# Fitting a Minibinder to a DUF1508 Protein

How does a binder cover an oily patch while satisfying the polar groups around it? That is the problem posed by this site on a DUF1508 domain-containing protein from Oceanospirillales, where methionine, valine and isoleucine lie close to glutamines and charged side chains.

Target sequence: MPFTFEISPAEQGLQHFRLLDGQGNTLILGGEYETKELTESVIQKVRVGSMMSQFIAKCATPDGGMFFVIKDESGTVLAKSELFENEMDFNNTLHKVRESACIAQISYS

Starting binder, a helical chain of 84 residues: SYEEEMEKAKLEFFKKYDKMSLEEALEELKKIYRRFGSSVVKFAVLYLVLKGGSRDTIKELAKVMSKKDQAKALKVADKLLKQQ

In silico complex, binder last:
Amino acid sequence: MPFTFEISPAEQGLQHFRLLDGQGNTLILGGEYETKELTESVIQKVRVGSMMSQFIAKCATPDGGMFFVIKDESGTVLAKSELFENEMDFNNTLHKVRESACIAQISYS
Amino acid sequence: SYEEEMEKAKLEFFKKYDKMSLEEALEELKKIYRRFGSSVVKFAVLYLVLKGGSRDTIKELAKVMSKKDQAKALKVADKLLKQQ
Repeated sequence: MPFTFEISPAEQGLQHFRLLDGQGNTLILGGEYETKELTESVIQKVRVGSMMSQFIAKCATPDGGMFFVIKDESGTVLAKSELFENEMDFNNTLHKVRESACIAQISYS
Repeated sequence: SYEEEMEKAKLEFFKKYDKMSLEEALEELKKIYRRFGSSVVKFAVLYLVLKGGSRDTIKELAKVMSKKDQAKALKVADKLLKQQ
């Protein structure tokens, strides 16, 4: 199954997105936006940023957890991954996102 | 390194992309493919689609690619153009 950006309703009439793998697991989670159209525009920025190492930051929590974020040119965080406790799962997921987010289709739920 | 040079080239393209015409973007992306090969196929196709390129634009880009990369480029283009 291919990777998919899923746009779905959030609270208070807002929209959000997530990138799903072929098994339906959430790999990265976006913010909340006023409209589907704005959400789609952010997804386009995430597609671009996933291919460019300068827009990806690797982050750590104080207790040793790892996650990555995808940013725009101004440094605004557009999406972030789940928290990982081991480097292998972190690296494997980042690699998958970098290979597949750029061409992931958009679906609506 | 090769990866660092490729990432710098992608960033340089990103910074000037908004000022380019479709034809200028196409010629620059051909140059990027000639330097870095298969690793930049998806990048090049995505940017042409975002710039308003058609499937014919992608065919024009593909003319400088290997046969395997041409097939990949057209498959990627078809997926992205469906989302329009």

All structures here are predicted, and every change in binding is a computer model's judgment of those structures, with nothing measured. Each design is made from the best so far, called the incumbent, and compared with it. Swaps always refer to binder residues.

## 1. E7->L, V76->L and L80->Q

What happens when E7->L in helix 1 joins V76->L and L80->Q in helix 5?

Result: The predicted loss is large, and the starting design remains the incumbent. Binder E7 hydrogen-bonds to the side chain and backbone of target S53 and forms a salt bridge with target R98, none of which leucine's side chain can do. Binder V76 rests on target I103, which binder L80 only grazes. The variant cannot be placed reliably, and no single swap can be blamed.

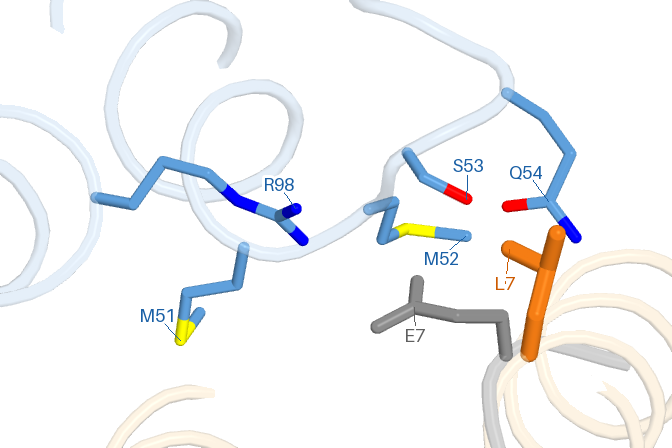
E7->L laid onto the earlier pose near target S53 and R98, with the old side chain gray, the new one orange and target residues blue. Each close-up shows one of several predicted models, with close polar atoms joined by dashes; the description keeps to bonds found in a majority of the models.

## 2. F14->L

Can an aliphatic side chain replace a ring in helix 1, as in F14->L?

Result: The swap is predicted to be very harmful and is dropped. Binder F14 nestles among target V48, M52, F55 and E73, whereas the leucine variant has no dependable placement. The broad ring is probably needed to span this patch.

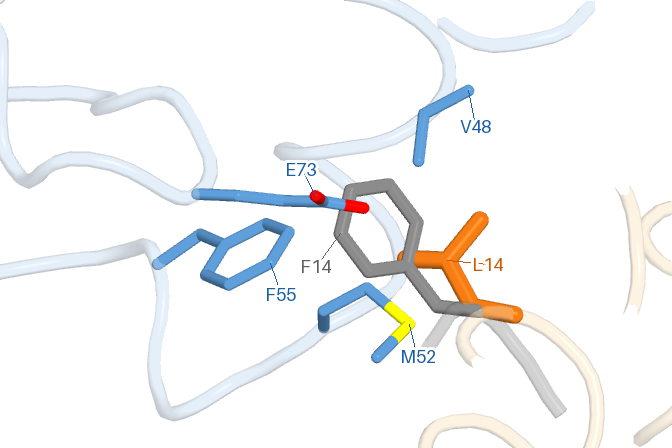
F14->L beside target V48, M52, F55 and E73.

## 3. L11->I

What does moving a side-chain branch with L11->I do in helix 1?

Result: A large predicted loss leaves the incumbent in place. Both isomers lie against target M52 and Q54, although binder E7 loses its packing against target S53. Branching next to the backbone may disturb the local fit, but the contacts hardly explain so large an effect.

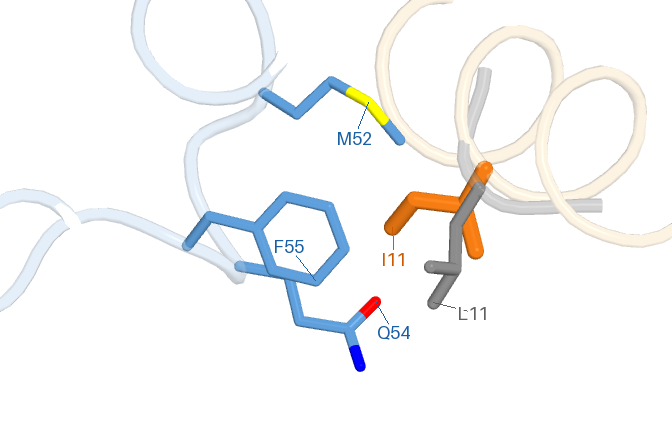
L11->I beside target M52, Q54 and F55.

## 4. E7->I, K42->A and F43->Q

How does E7->I fare alongside K42->A and F43->Q in helix 3?

Result: The trio is predicted to be very harmful and is discarded. In the incumbent, binder E7 and K42 form salt bridges with target R98 and E99 respectively, and binder F43 covers target M51 and M52. Removing both charges and the ring together may be why no clear binding geometry emerges.

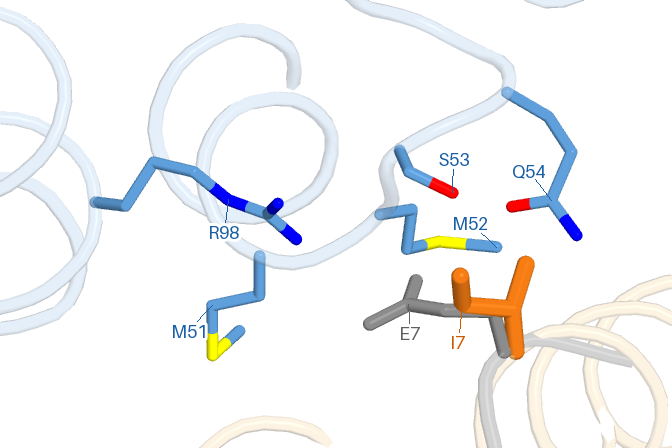
E7->I laid onto the earlier pose near target S53 and R98.

## 5. L46->Y

Is there room in helix 3 for L46->Y?

Result: The swap is predicted to be harmless but brings no advantage, so leucine stays. Tyrosine keeps the contacts with target R47, V48 and M51 and adds a hydrogen bond to target Q44. Elsewhere, binder Q83 gains hydrogen bonds, while binder F43, Y47 and V76 lose packing against target M52, V48 and I103 respectively. These changes plausibly cancel.

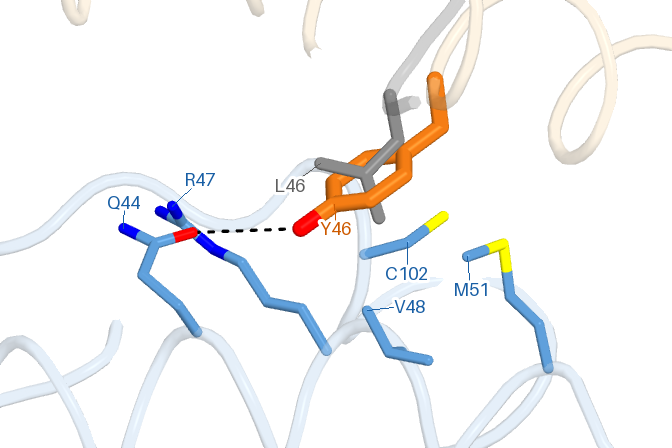
L46->Y among target Q44, R47, V48 and M51.

## 6. L50->F

What about a ring one turn further along, with L50->F?

Result: The model predicts a large loss, and the swap is rejected. Binder L50 leans on target Q44, and phenylalanine reaches target V48 as well. The added contact does not explain the loss, though the ring's bulk may strain the fit.

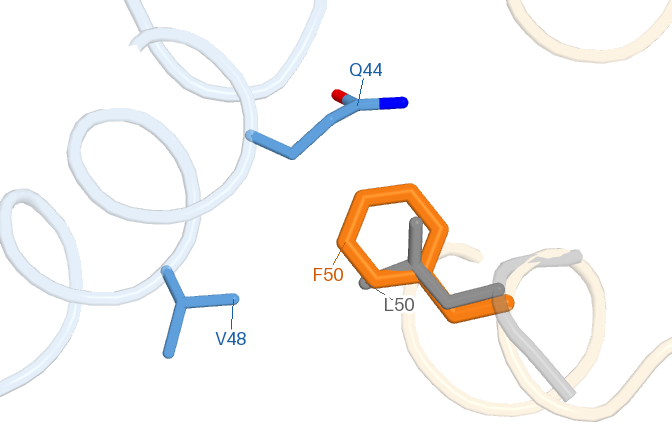
L50->F beside target Q44 and V48.

## 7. E7->F

Can aromatic surface stand in for charge through E7->F?

Result: This is predicted to be very harmful, so glutamate stays. The variant has no trustworthy position on the target, probably because a phenyl ring can neither hydrogen-bond to target S53 nor form a salt bridge with target R98.

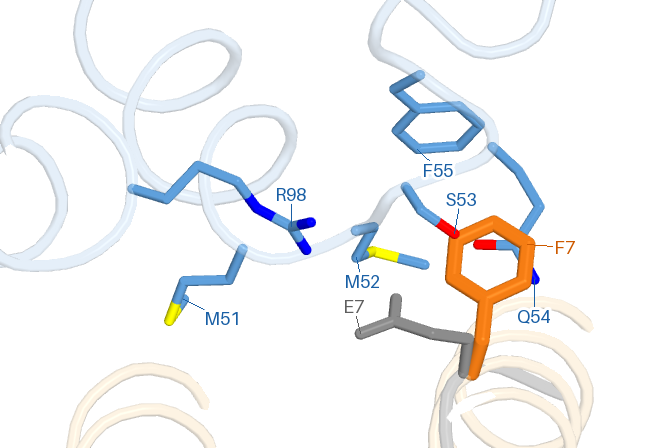
E7->F laid onto the earlier pose near target S53, F55 and R98.

## 8. E7->Q

What if E7->Q keeps the shape and removes the charge?

Result: A loss is predicted, milder than with phenylalanine, and the incumbent holds. Glutamine retains the hydrogen bond to the backbone of target S53, and its own backbone bonds to target Q54. The bond to the S53 side chain and the salt bridge to target R98 disappear, suggesting that an amide does only part of the carboxylate's job.

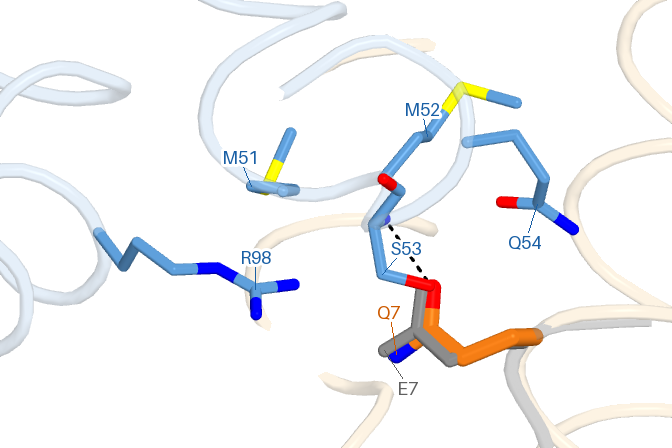
E7->Q beside target S53, Q54 and R98.

## 9. E7->K

How does the interface respond to charge reversal by E7->K?

Result: The predicted loss is large, and lysine is not kept. A positive group replaces the partner of target R98, and the model cannot settle on a bound arrangement. Repulsion and the loss of acceptors for target S53 are likely causes.

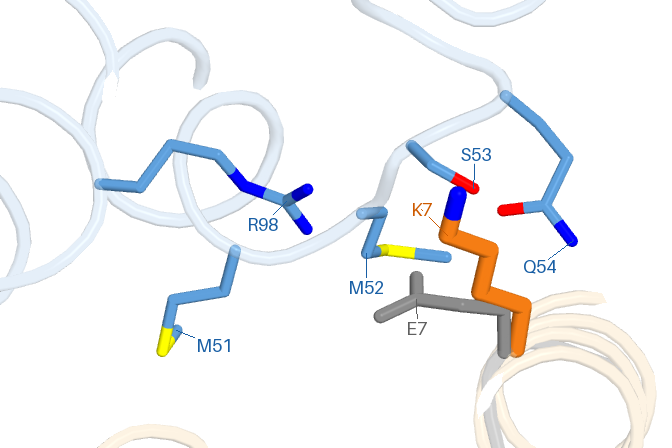
E7->K laid onto the earlier pose near target S53 and R98.

## 10. L11->G, F43->H and Q83->A

What follows from changing helices 1, 3 and 5 with L11->G, F43->H and Q83->A?

Result: The combination is predicted to be harmful and is set aside. Binder G11 only skims target M52 and Q54, and binder H43 holds target M51 but lets go of M52. Binder A83 still meets target Q105, without glutamine's hydrogen bonds to it and to the backbone of target I106. Each site gives something up, so their shares are unknown.

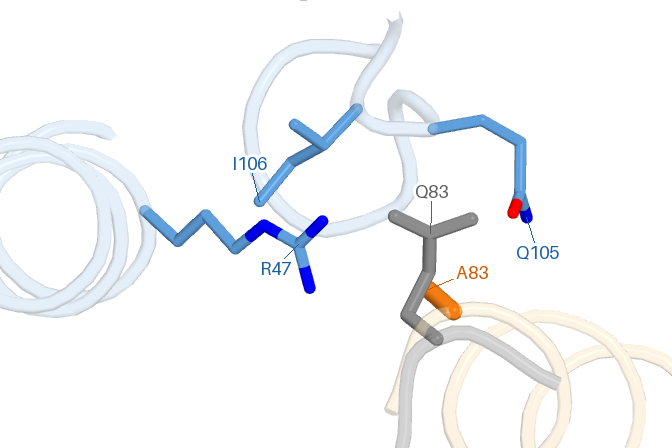
Q83->A beside target R47, Q105 and I106.

## 11. L46->R

Does a long, charged side chain suit helix 3, as in L46->R?

Result: A large predicted loss rules it out. Leucine lies across target R47, V48 and M51, while the arginine variant finds no convincing fit. Since tyrosine is tolerated, the likelier trouble is charge, placed on a nonpolar patch beside target R47.

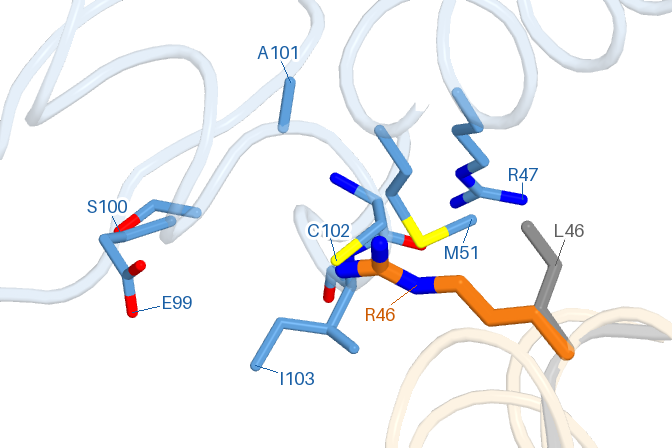
L46->R laid onto the earlier pose near target R47, M51 and C102.

## 12. E7->R

Can arginine's hydrogen-bonding groups serve in E7->R?

Result: The swap is predicted to be very harmful, and the incumbent stands. Where this variant would sit is uncertain. Arginine donates hydrogen bonds where glutamate accepts them from target S53, and it presumably repels target R98.

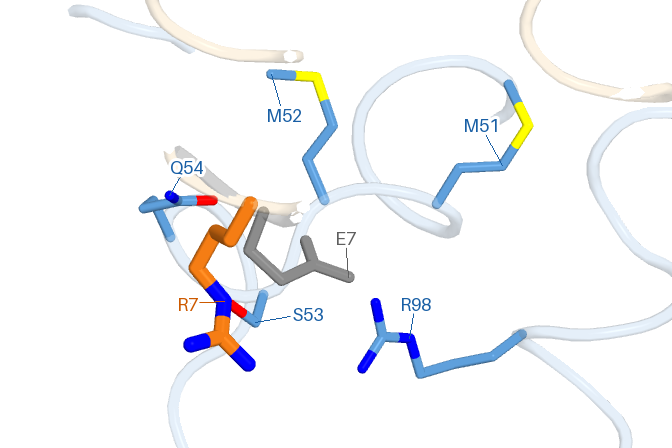
E7->R laid onto the earlier pose near target S53 and R98.

## 13. K8->I, L11->A and K42->S

What is the joint effect of K8->I, L11->A and K42->S?

Result: Together they give a predicted loss, and none is kept. Binder position 8 has no lasting target contact either way. Alanine scarcely reaches target M52 and Q54, and serine gives up lysine's salt bridge and hydrogen bond to target E99. Either shortening could outweigh the new contact between binder L46 and target C102.

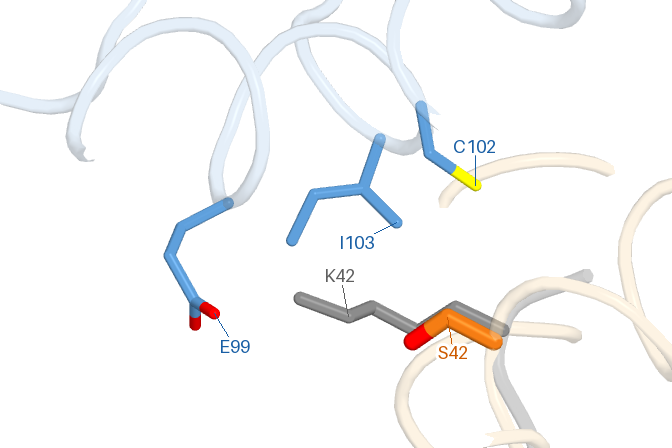
K42->S beside target E99, C102 and I103.

## 14. L50->I

Does branching matter in helix 3, with L50->I?

Result: The swap is predicted to be neutral, so the incumbent keeps leucine. Both isomers rest against target Q44. Given the phenylalanine outcome, this position seems more sensitive to bulk than to branching.

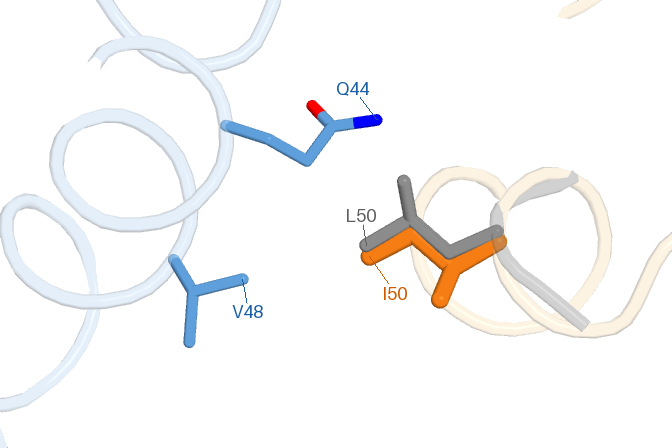
L50->I beside target Q44 and V48.

## 15. K8->S, F14->R and L80->Y

How do K8->S, F14->R and L80->Y perform together?

Result: They are predicted to be very harmful and are dropped. No reliable complex emerges. Binder K8 and L80 have little target contact to lose, so suspicion falls on replacing the ring that covers target V48, M52 and F55 with a charge, although this design does not isolate that swap.

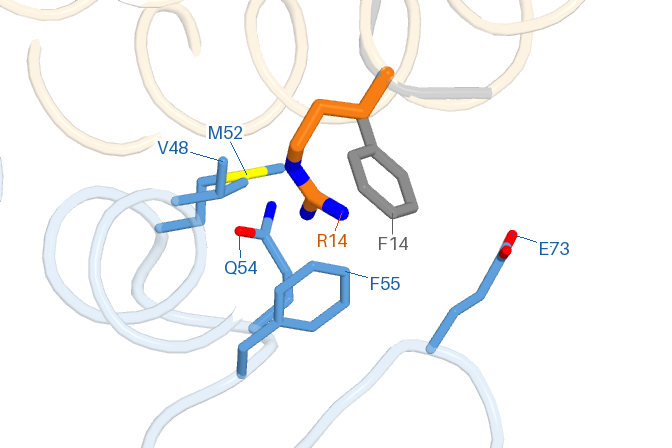
F14->R laid onto the earlier pose near target V48, M52, F55 and E73.

## 16. K79->I

What comes of trading charge for hydrocarbon in helix 5 with K79->I?

Result: The swap is predicted to be helpful, and this design becomes the incumbent. The hydrogen bond from binder K79's backbone to target Q105 goes, and isoleucine lightly brushes target I103 and Q105. Binder Q83 gains a hydrogen bond to target R47 while losing its bond to target Q105 and its hold on target I106. A nonpolar neighbor may suit I103, but these mixed changes do not clearly explain the gain.

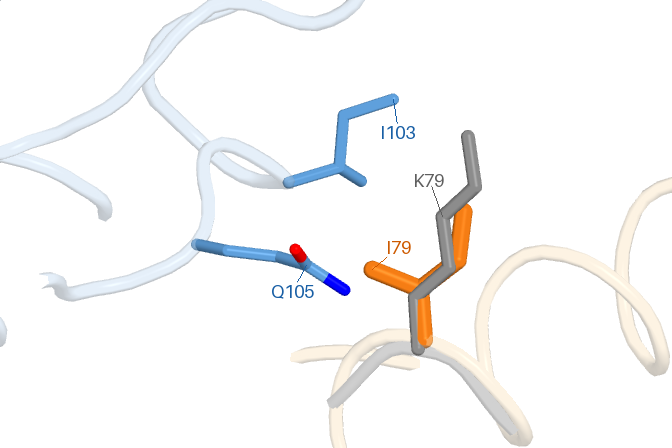
K79->I beside target I103 and Q105.

## 17. K8->E, K68->E and K82->A

With I79 in place, what do K8->E in helix 1 and K68->E and K82->A in helix 5 do?

Result: A predicted gain carries all three into the incumbent. Binder position 8 just grazes target Q54 before and after, and the other two make no persistent contact. Binder L50 even loses its packing against target Q44, so contacts do not account for the gain. Reduced positive charge may help, but no single swap can be credited.

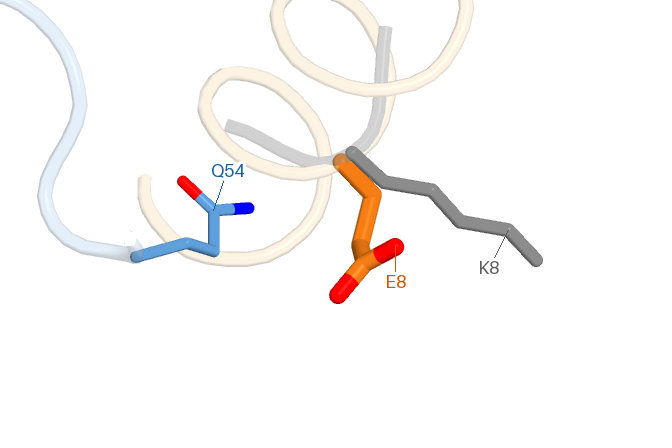
K8->E beside target Q54.

## 18. Y47->M

How does a flexible side chain compare with a ring in helix 3, through Y47->M?

Result: The predicted gain is large, and methionine joins the incumbent. Both side chains contact target V48. Binder L50 regains target Q44, and binder L46 takes over from K42 against target C102. Methionine may mold to the valine more readily, letting the helix settle.

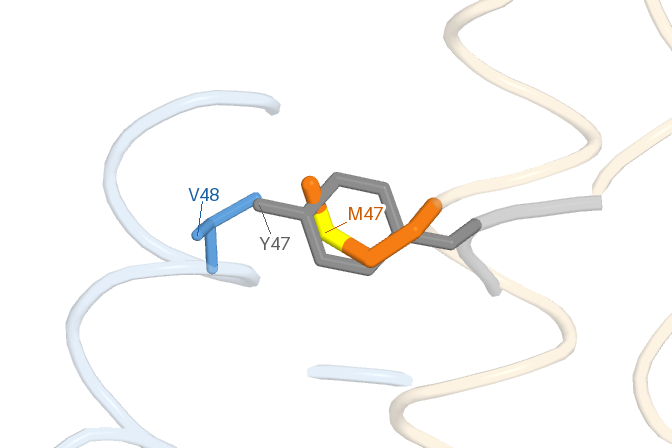
Y47->M beside target V48.

## The resulting binder

Design 18 is the best overall, with a large predicted gain over the start. It carries K8->E, Y47->M, K68->E, K79->I and K82->A, and its interface is modelled with confidence.

Final sequence: SYEEEMEEAKLEFFKKYDKMSLEEALEELKKIYRRFGSSVVKFAVLMLVLKGGSRDTIKELAKVMSKEDQAKALKVADILLAQQ

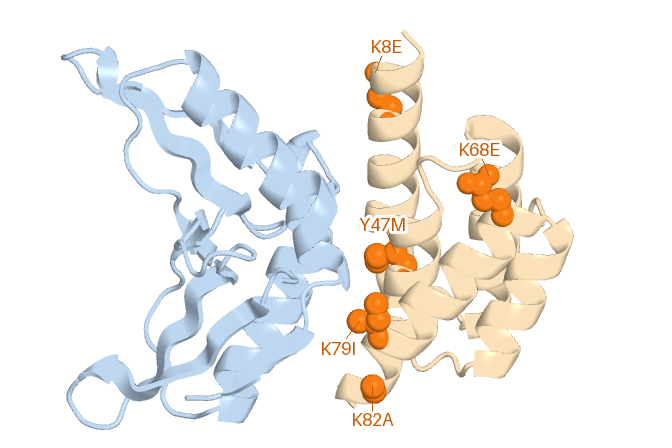
The whole final complex, with the target pale blue, the binder pale orange and side chains that differ from the start as orange spheres.

## What this target wants

The predictions favor a closely fitted nonpolar center over target V48, M51, M52 and F55. On the binder, that means a ring at F14, leucine at 11, methionine at 47 and an uncharged side chain such as leucine or tyrosine at 46. Binder F43 covers both target methionines, and leucine or isoleucine at 50 suits target Q44.

Around that center, the predictions favor glutamate at binder position 7, facing target S53 and R98. Binder K42 pairs with target E99 and binder Q83 bonds to target R47, though these two, like F43, are changed only in combination. Isoleucine is preferred to lysine at binder position 79, where it ends up joining V76 against target I103. Fewer lysines away from the interface may also help.

The models argue against removing the binder's negative charge at 7, losing the ring at 14, or placing isoleucine at 11, arginine at 46 or phenylalanine at 50.